# A nanobody against a Treponema excisionase family DNA binding protein

Target sequence: MAEEKSEIFDEILTTAEAAKYLKLSEQVVRRLDIPKMREGQIVRYRKKDLEAWVEARMQTVPEESPEA

Starting nanobody (numbered sequentially along the chain): EVQLLESGGGLVQAGDSLRLSCAASGRTSRIVAMGWFRQAPGKEREFVAAILWLRESSYYADSVKGRFTISRDNAKNTVYLQMNSLKPEDTAIYYCAALELRYDYRHGSLYDVFYWGQGTQVTVSS

This is the structural model for those sequences.
């Protein structure tokens, strides 16, 4: 039986926690196009959305100049 | 700056296994993901596998799912690609890649910094 750890994820991050994972400042993280959960002025992030965002960037790089 | 050094490539027969290694050195504390790409003769470089630092979540191209496994060393500066059930179509130069995110305060924009290894040849004969 396979155990899918990404099937439904409720892990919610503050902007500070998201910034720590991305190695960026909180101010920068708020400007990125990562899906956000808003309650008034409070912003939260789903960890799965951060992971998907990073993964998409990793997969879109094949146009870098390789050493043939 | 980050330097990547691949190893483990070689000539094998179909059905064999190989394990590639990629050791990262330099300013590695800002890396958010590492992975593998490959380029076969006459083809564009293609994504193979990636591992994220957030949860060590792994992602694979459809063509290698179930056969390849990406993993990290306990030291966290080395990633591995275990390649099982190799096929002739897996023949390629395999490149290790690492992703760092940088913010350009002058222009107010984010850009991706990718670091690449020199590549290691994998040849699978039938």
């Amino acid at each position: 039986m396979a155990e899918e750890k990404s099937e439904i994820f409720d892990e919610i991050l503050t902007t500070a926690e998201a910034a720590k994972y991305l190695k960026l400042s909180e101010q920068v993280v708020r400007r990125l196009d990562i899906p956000k959960m808003r309650e008034g002025q409070i912003v939260r992030y789903r960890k799965k959305d951060l992971e998907a965002w990073v993964e998409a960037r990793m997969q879109t790089v094949p146009e870098e100049s390789p050493e043939a | 700056e980050v330097q990547l050094l691949e190893s483990g490539g070689g000539l094998v027969q179909a059905g064999d296994s190989l394990r590639l290694s990629c050791a990262a050195s330099g300013r590695t504390s800002r890396i958010v993901a590492m992975g593998w790409f490959r380029q076969a003769p006459g083809k564009e470089r293609e994504f193979v596998a990636a591992i994220l630092w957030l949860r060590e979540s792994s992602y694979y191209a459809d063509s290698v799912k179930g056969r390849f496994t990406i993993s990290r060393d306990n030291a966290k500066n080395t990633v591995y690609l275990q390649m099982n059930s190799l096929k002739p179509e897996d023949t390629a130069i395999y490149y290790c890649a690492a992703l760092e995110l940088r913010y350009d305060y002058r222009h107010g924009s984010l850009y991706d910094v990718f670091y690449w290894g020199q590549g290691t040849q994998v040849t699978v004969s039938s």

All structures and outcomes here are model predictions, not experimental results.

## CDR2 and CDR3 along the target's helices

Round 1. Does L54Q+Y103R+G108T compromise recognition of the target?

Prediction: Yes, recognition suffers relative to the starting design. Binder Leu54 originally rests against target Tyr21, Leu50 and Glu51, while binder Tyr103 meets target Val28 and hydrogen-bonds to Arg31. Losing those nonpolar surfaces may hurt, but the variant cannot be placed reliably.

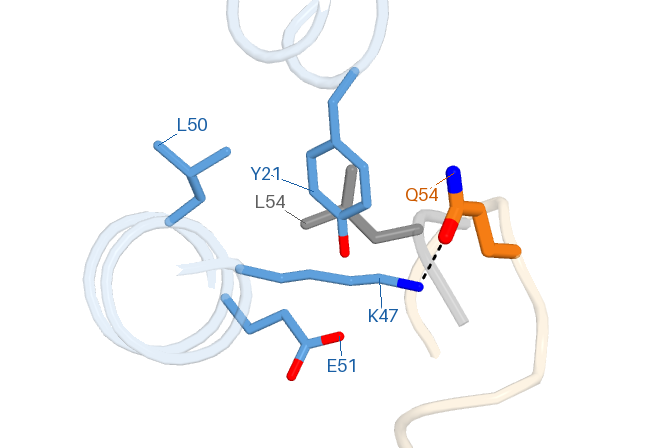
L54Q beside target Tyr21, Lys47, Leu50 and Glu51, with the old side chain gray, the new one orange and target residues blue. Dashes in these pictures mark polar contacts in a single prediction; the text goes by what most predictions agree on, which may be fewer bonds.

Round 2. Is S57G+Y59W+F114V a good or bad idea for binding?

Prediction: Bad idea; binding drops sharply, and the docking becomes uncertain. In CDR2, glycine removes the hydroxyl of Ser57, which hydrogen-bonds to target Glu51, and tryptophan adds bulk by target Glu55. In CDR3, valine may fall short of target Met58.

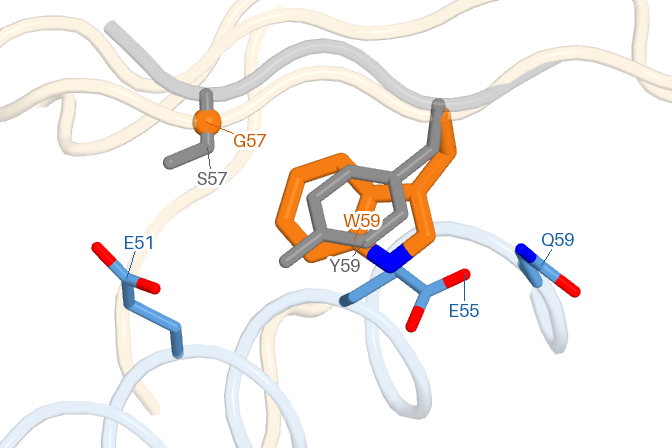
Y59W and S57G overlaid on the earlier pose, near target Glu51, Glu55 and Gln59.

Round 3. What is the call on R55G+Y105P+D112P: keep, cut or indifferent?

Prediction: Cut; binding worsens. The replacements remove the charges that pair binder Arg55 with target Glu11 and binder Asp112 with target Arg57, and the prolines constrain CDR3. Without a dependable structure, the cause stays open.

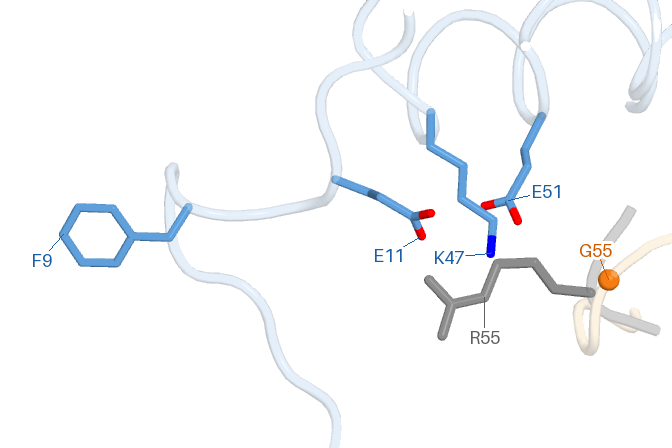
R55G near target Phe9, Glu11, Lys47 and Glu51.

Round 4. Does binding get better or worse with L54R+A97W+Y103S?

Prediction: Much worse, most likely, with no clear binding mode. Arginine brings charge to the largely nonpolar patch at target Tyr21 and Leu50, tryptophan may crowd target Met58, and serine gives up the ring against target Val28.

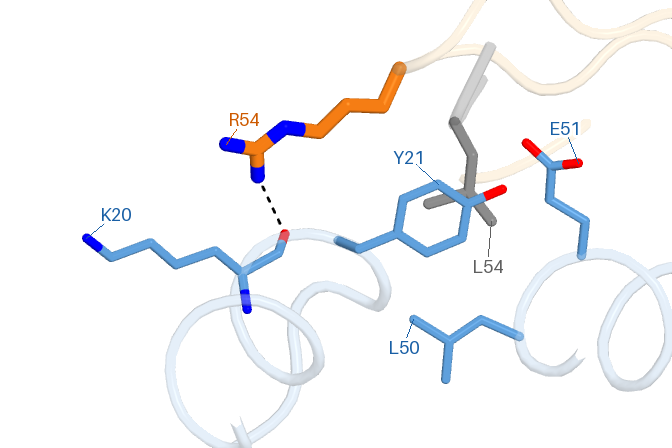
L54R near target Lys20, Tyr21, Leu50 and Glu51.

Round 5. Does G35R+L52E+L99F compromise recognition?

Prediction: Yes, severely, and the model settles on no arrangement. Binder Leu52 lies against target Glu51, Val54 and Glu55, where another acid could be repelled. Binder Gly35 and Leu99 both border target Met58, which may leave little room for larger residues.

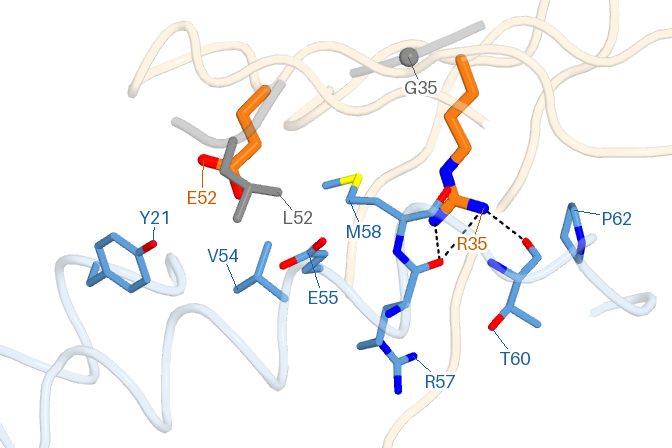
L52E and G35R near target Tyr21, Val54, Glu55, Arg57 and Met58.

Round 6. Good idea or bad idea: L54F+Y59V+G108L?

Prediction: Good idea; affinity rises, and this becomes the running best. Binder Phe54 keeps leucine's partners and adds target Lys47 and Val54, suggesting that a ring fills the patch better. Binder Val59 retains target Glu55 and gains Gln59, while binder Leu108 only grazes target Arg31. Binder Ser57 also shifts its hydrogen bond from target Glu51 to Glu55. The replacements arrive together, so none earns sole credit.

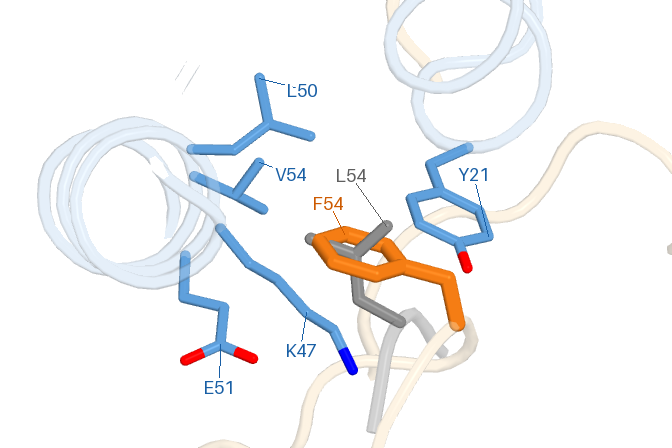
L54F among target Tyr21, Lys47, Leu50, Glu51 and Val54.

## CDR1 and CDR3 near target Leu22 and Arg57

Round 7. Keep, cut or indifferent on V32I?

Prediction: Indifferent; binding is essentially flat, so valine stays. The longer CDR1 side chain still meets target Leu22 and Lys23 and now reaches Val54, and binder Tyr105 gains a hydrogen bond to target Ser25. Extra contacts evidently need not bring a gain.

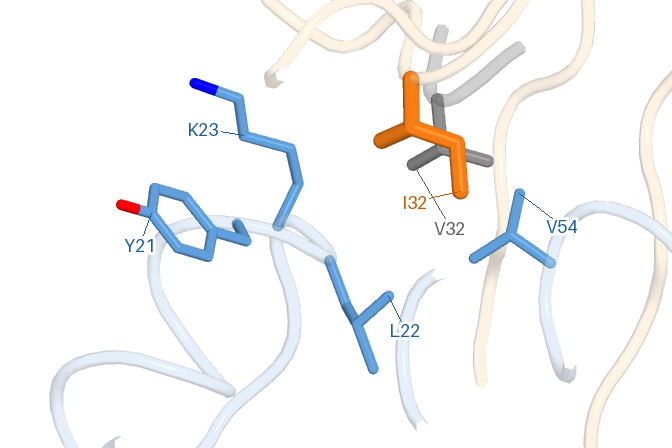
V32I beside target Tyr21, Leu22, Lys23 and Val54.

Round 8. Is binding better or worse with A33I+L110V+F114H?

Prediction: Far worse, most likely, with no trustworthy placement. Binder Ala33 and Phe114 both touch target Met58, so isoleucine may crowd it while histidine offers a more polar surface. Valine shortens binder Leu110, which nestles against target Leu24, Leu32, Trp53 and Arg57.

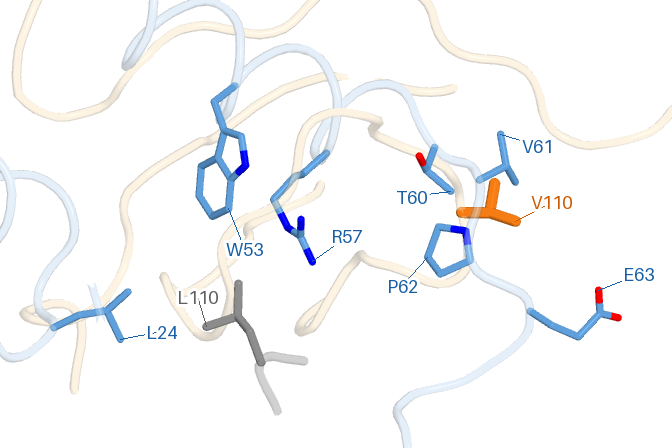
L110V overlaid on the earlier pose, near target Leu24, Trp53, Arg57 and Thr60 through Glu63.

Round 9. Does D112P alone compromise recognition?

Prediction: Yes, recognition weakens. Binder Asp112 forms a salt bridge with target Arg57, whereas proline makes no lasting contact, and binder Phe54 also loses target Lys47. The missing charge pair plausibly matters in this setting, though proline may also alter the loop.

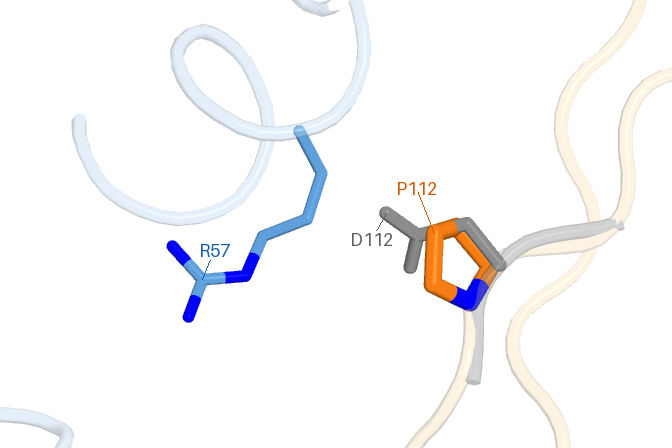
D112P beside target Arg57.

## Around target Glu51, Trp53 and Met58

Round 10. Is L52M+L99M+D112P a good idea?

Prediction: Bad idea; binding falls steeply, and no convincing complex emerges. Besides losing the salt bridge, the binder trades branched leucines for flexible methionines against target Val54 and Met58. The drop exceeds that of D112P alone, suggesting that the methionines add a cost.

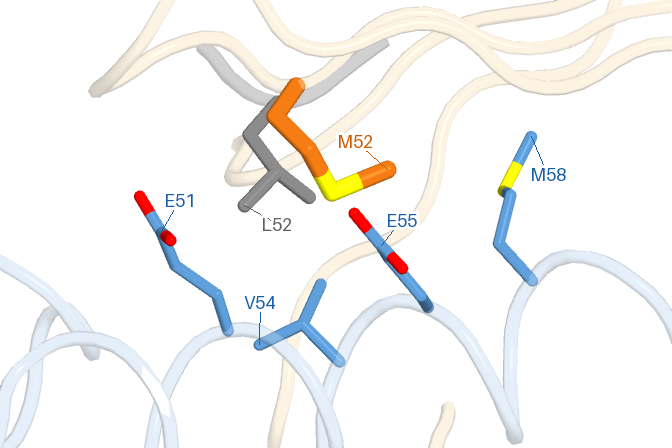
L52M near target Glu51, Val54, Glu55 and Met58.

Round 11. What is the call on R55S?

Prediction: Keep; binding improves, giving a new running best. Although binder Arg55 pairs with target Glu11 in the starting design, by this round it sits beside the like-charged target Lys47. Serine removes that probable repulsion and hydrogen-bonds to target Glu51, apparently outweighing the lost contact between binder Phe54 and target Lys47.

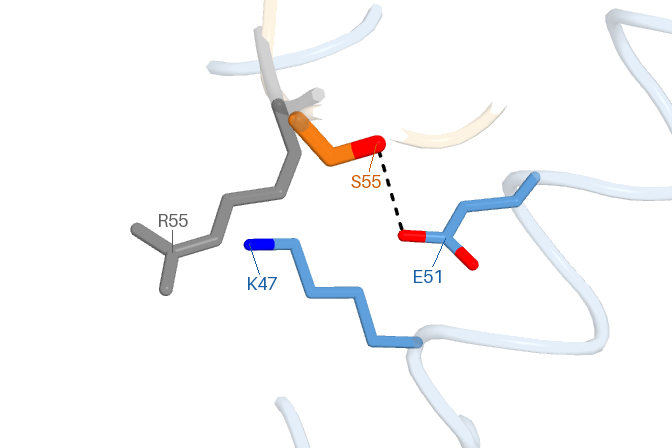
R55S beside target Lys47 and Glu51.

Round 12. Does binding get better or worse with V32I+L110V+D112P?

Prediction: Most likely neither, and the running best stands. Binder Ile32 adds target Lys23 and Val54, but binder Val110 loses target Trp53, binder Tyr105 loses target Val28, and the salt bridge disappears. The contacts do not explain why D112P is tolerated here, but they show that the bridge is not always required.

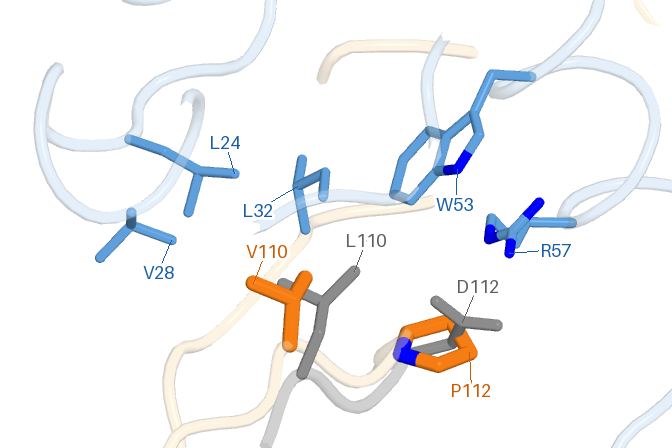
L110V and D112P near target Leu24, Val28, Leu32, Trp53 and Arg57.

Round 13. Does L52H compromise recognition?

Prediction: Yes, recognition declines. Histidine keeps leucine's partners and adds hydrogen bonds to target Tyr21 and Glu55, with others appearing elsewhere. However, binder Phe54 loses target Leu50 and Glu51, and framework Phe47 loses target Met58. The polar gains seem not to repay the disturbed packing.

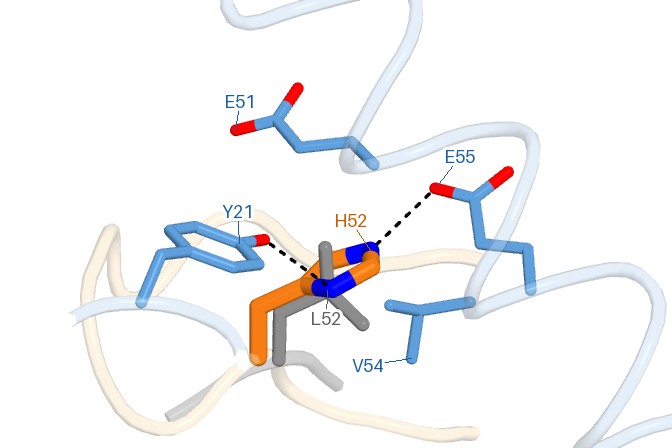
L52H among target Tyr21, Glu51, Val54 and Glu55.

Round 14. Good idea or bad idea: L52M+L99M+F114H?

Prediction: Bad idea; binding drops. Binder Met52 keeps the same partners, and binder Met99 adds target Arg57. Yet binder His114 and Phe47 both lose target Met58, so looser packing around that residue may contribute.

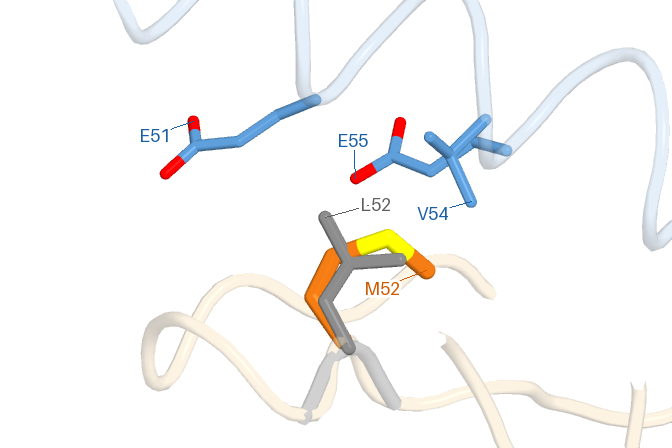
L52M beside target Glu51, Val54 and Glu55.

Round 15. Keep, cut or indifferent on F114H alone?

Prediction: Indifferent; binding holds about steady, and phenylalanine stays. Histidine keeps target Pro62 but loses Met58, while binder Leu99 gains target Arg57. The decline in round 14 therefore probably involves the methionines, alone or combined with histidine.

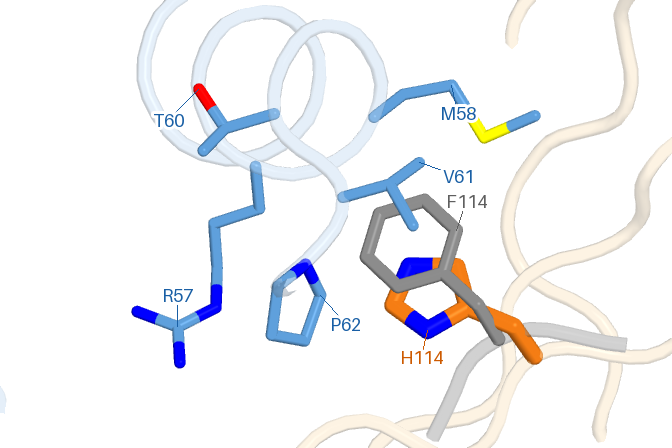
F114H near target Arg57, Met58, Thr60, Val61 and Pro62.

Round 16. Is binding better or worse with G35D+S57M+Y105L?

Prediction: Much worse, most likely, and the complex is too uncertain to assign a cause. Aspartate puts charge near the nonpolar target Met58, methionine cannot reproduce binder Ser57's hydrogen bond to target Glu55, and leucine replaces the ring resting on target Val28.

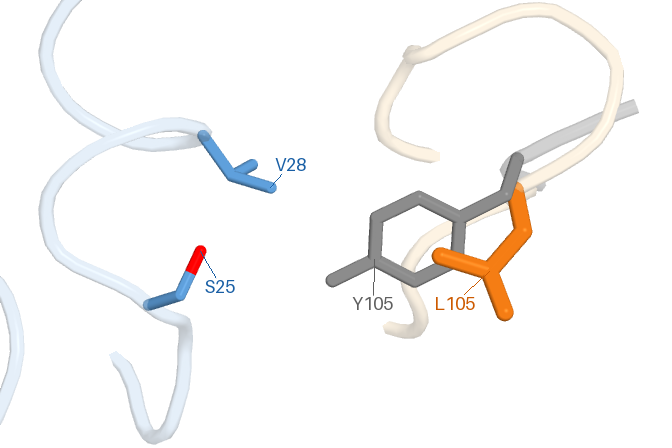
Y105L overlaid on the earlier pose, near target Ser25 and Val28.

## The assembled interface

The overall best comes from round 11 and carries L54F+R55S+Y59V+G108L. It is predicted to bind far better than the starting design, with moderate confidence in the modelled interface.

Final sequence: EVQLLESGGGLVQAGDSLRLSCAASGRTSRIVAMGWFRQAPGKEREFVAAILWFSESSVYADSVKGRFTISRDNAKNTVYLQMNSLKPEDTAIYYCAALELRYDYRHLSLYDVFYWGQGTQVTVSS

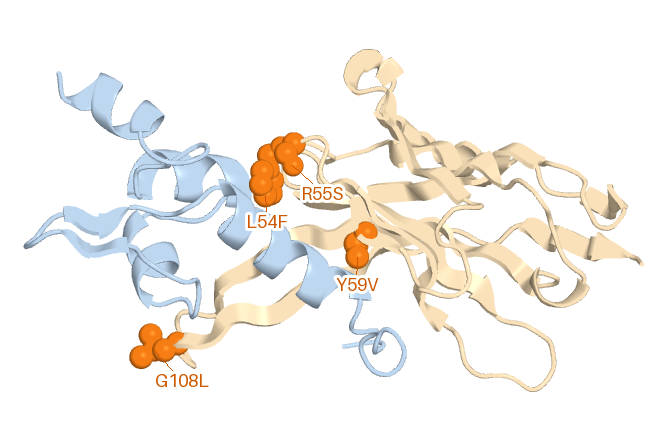
The final complex, with the target pale blue, the binder pale orange and side chains that differ from the start as orange spheres.

The predictions favor nonpolar packing along the target's helices, edged by small polar residues. In CDR2, that means leucine at 52 against target Val54, and phenylalanine at 54 against target Tyr21 and Leu50, though the latter is only tested alongside Val59 and Leu108. Serines at binder 55 and 57 supply hydrogen bonds to target Glu51 and Glu55.

Target Met58 is surrounded by binder Ala33, Phe47, Ala50, Leu99 and Phe114. In CDR3, Leu101 and Leu110 cover target Leu24 and Trp53, Tyr103 and Tyr105 meet target Val28, and Asp112 pairs with target Arg57, a useful but not indispensable link. Binder position 32 tolerates isoleucine, and 114 tolerates histidine on its own.

The predictions argue against positive charge beside target Lys47 and histidine at binder 52. Less certainly, since these come only in combinations, they disfavor polar residues at binder 54, glutamate at 52, paired methionines at 52 and 99, and bulk or charge at the small binder positions bordering target Met58.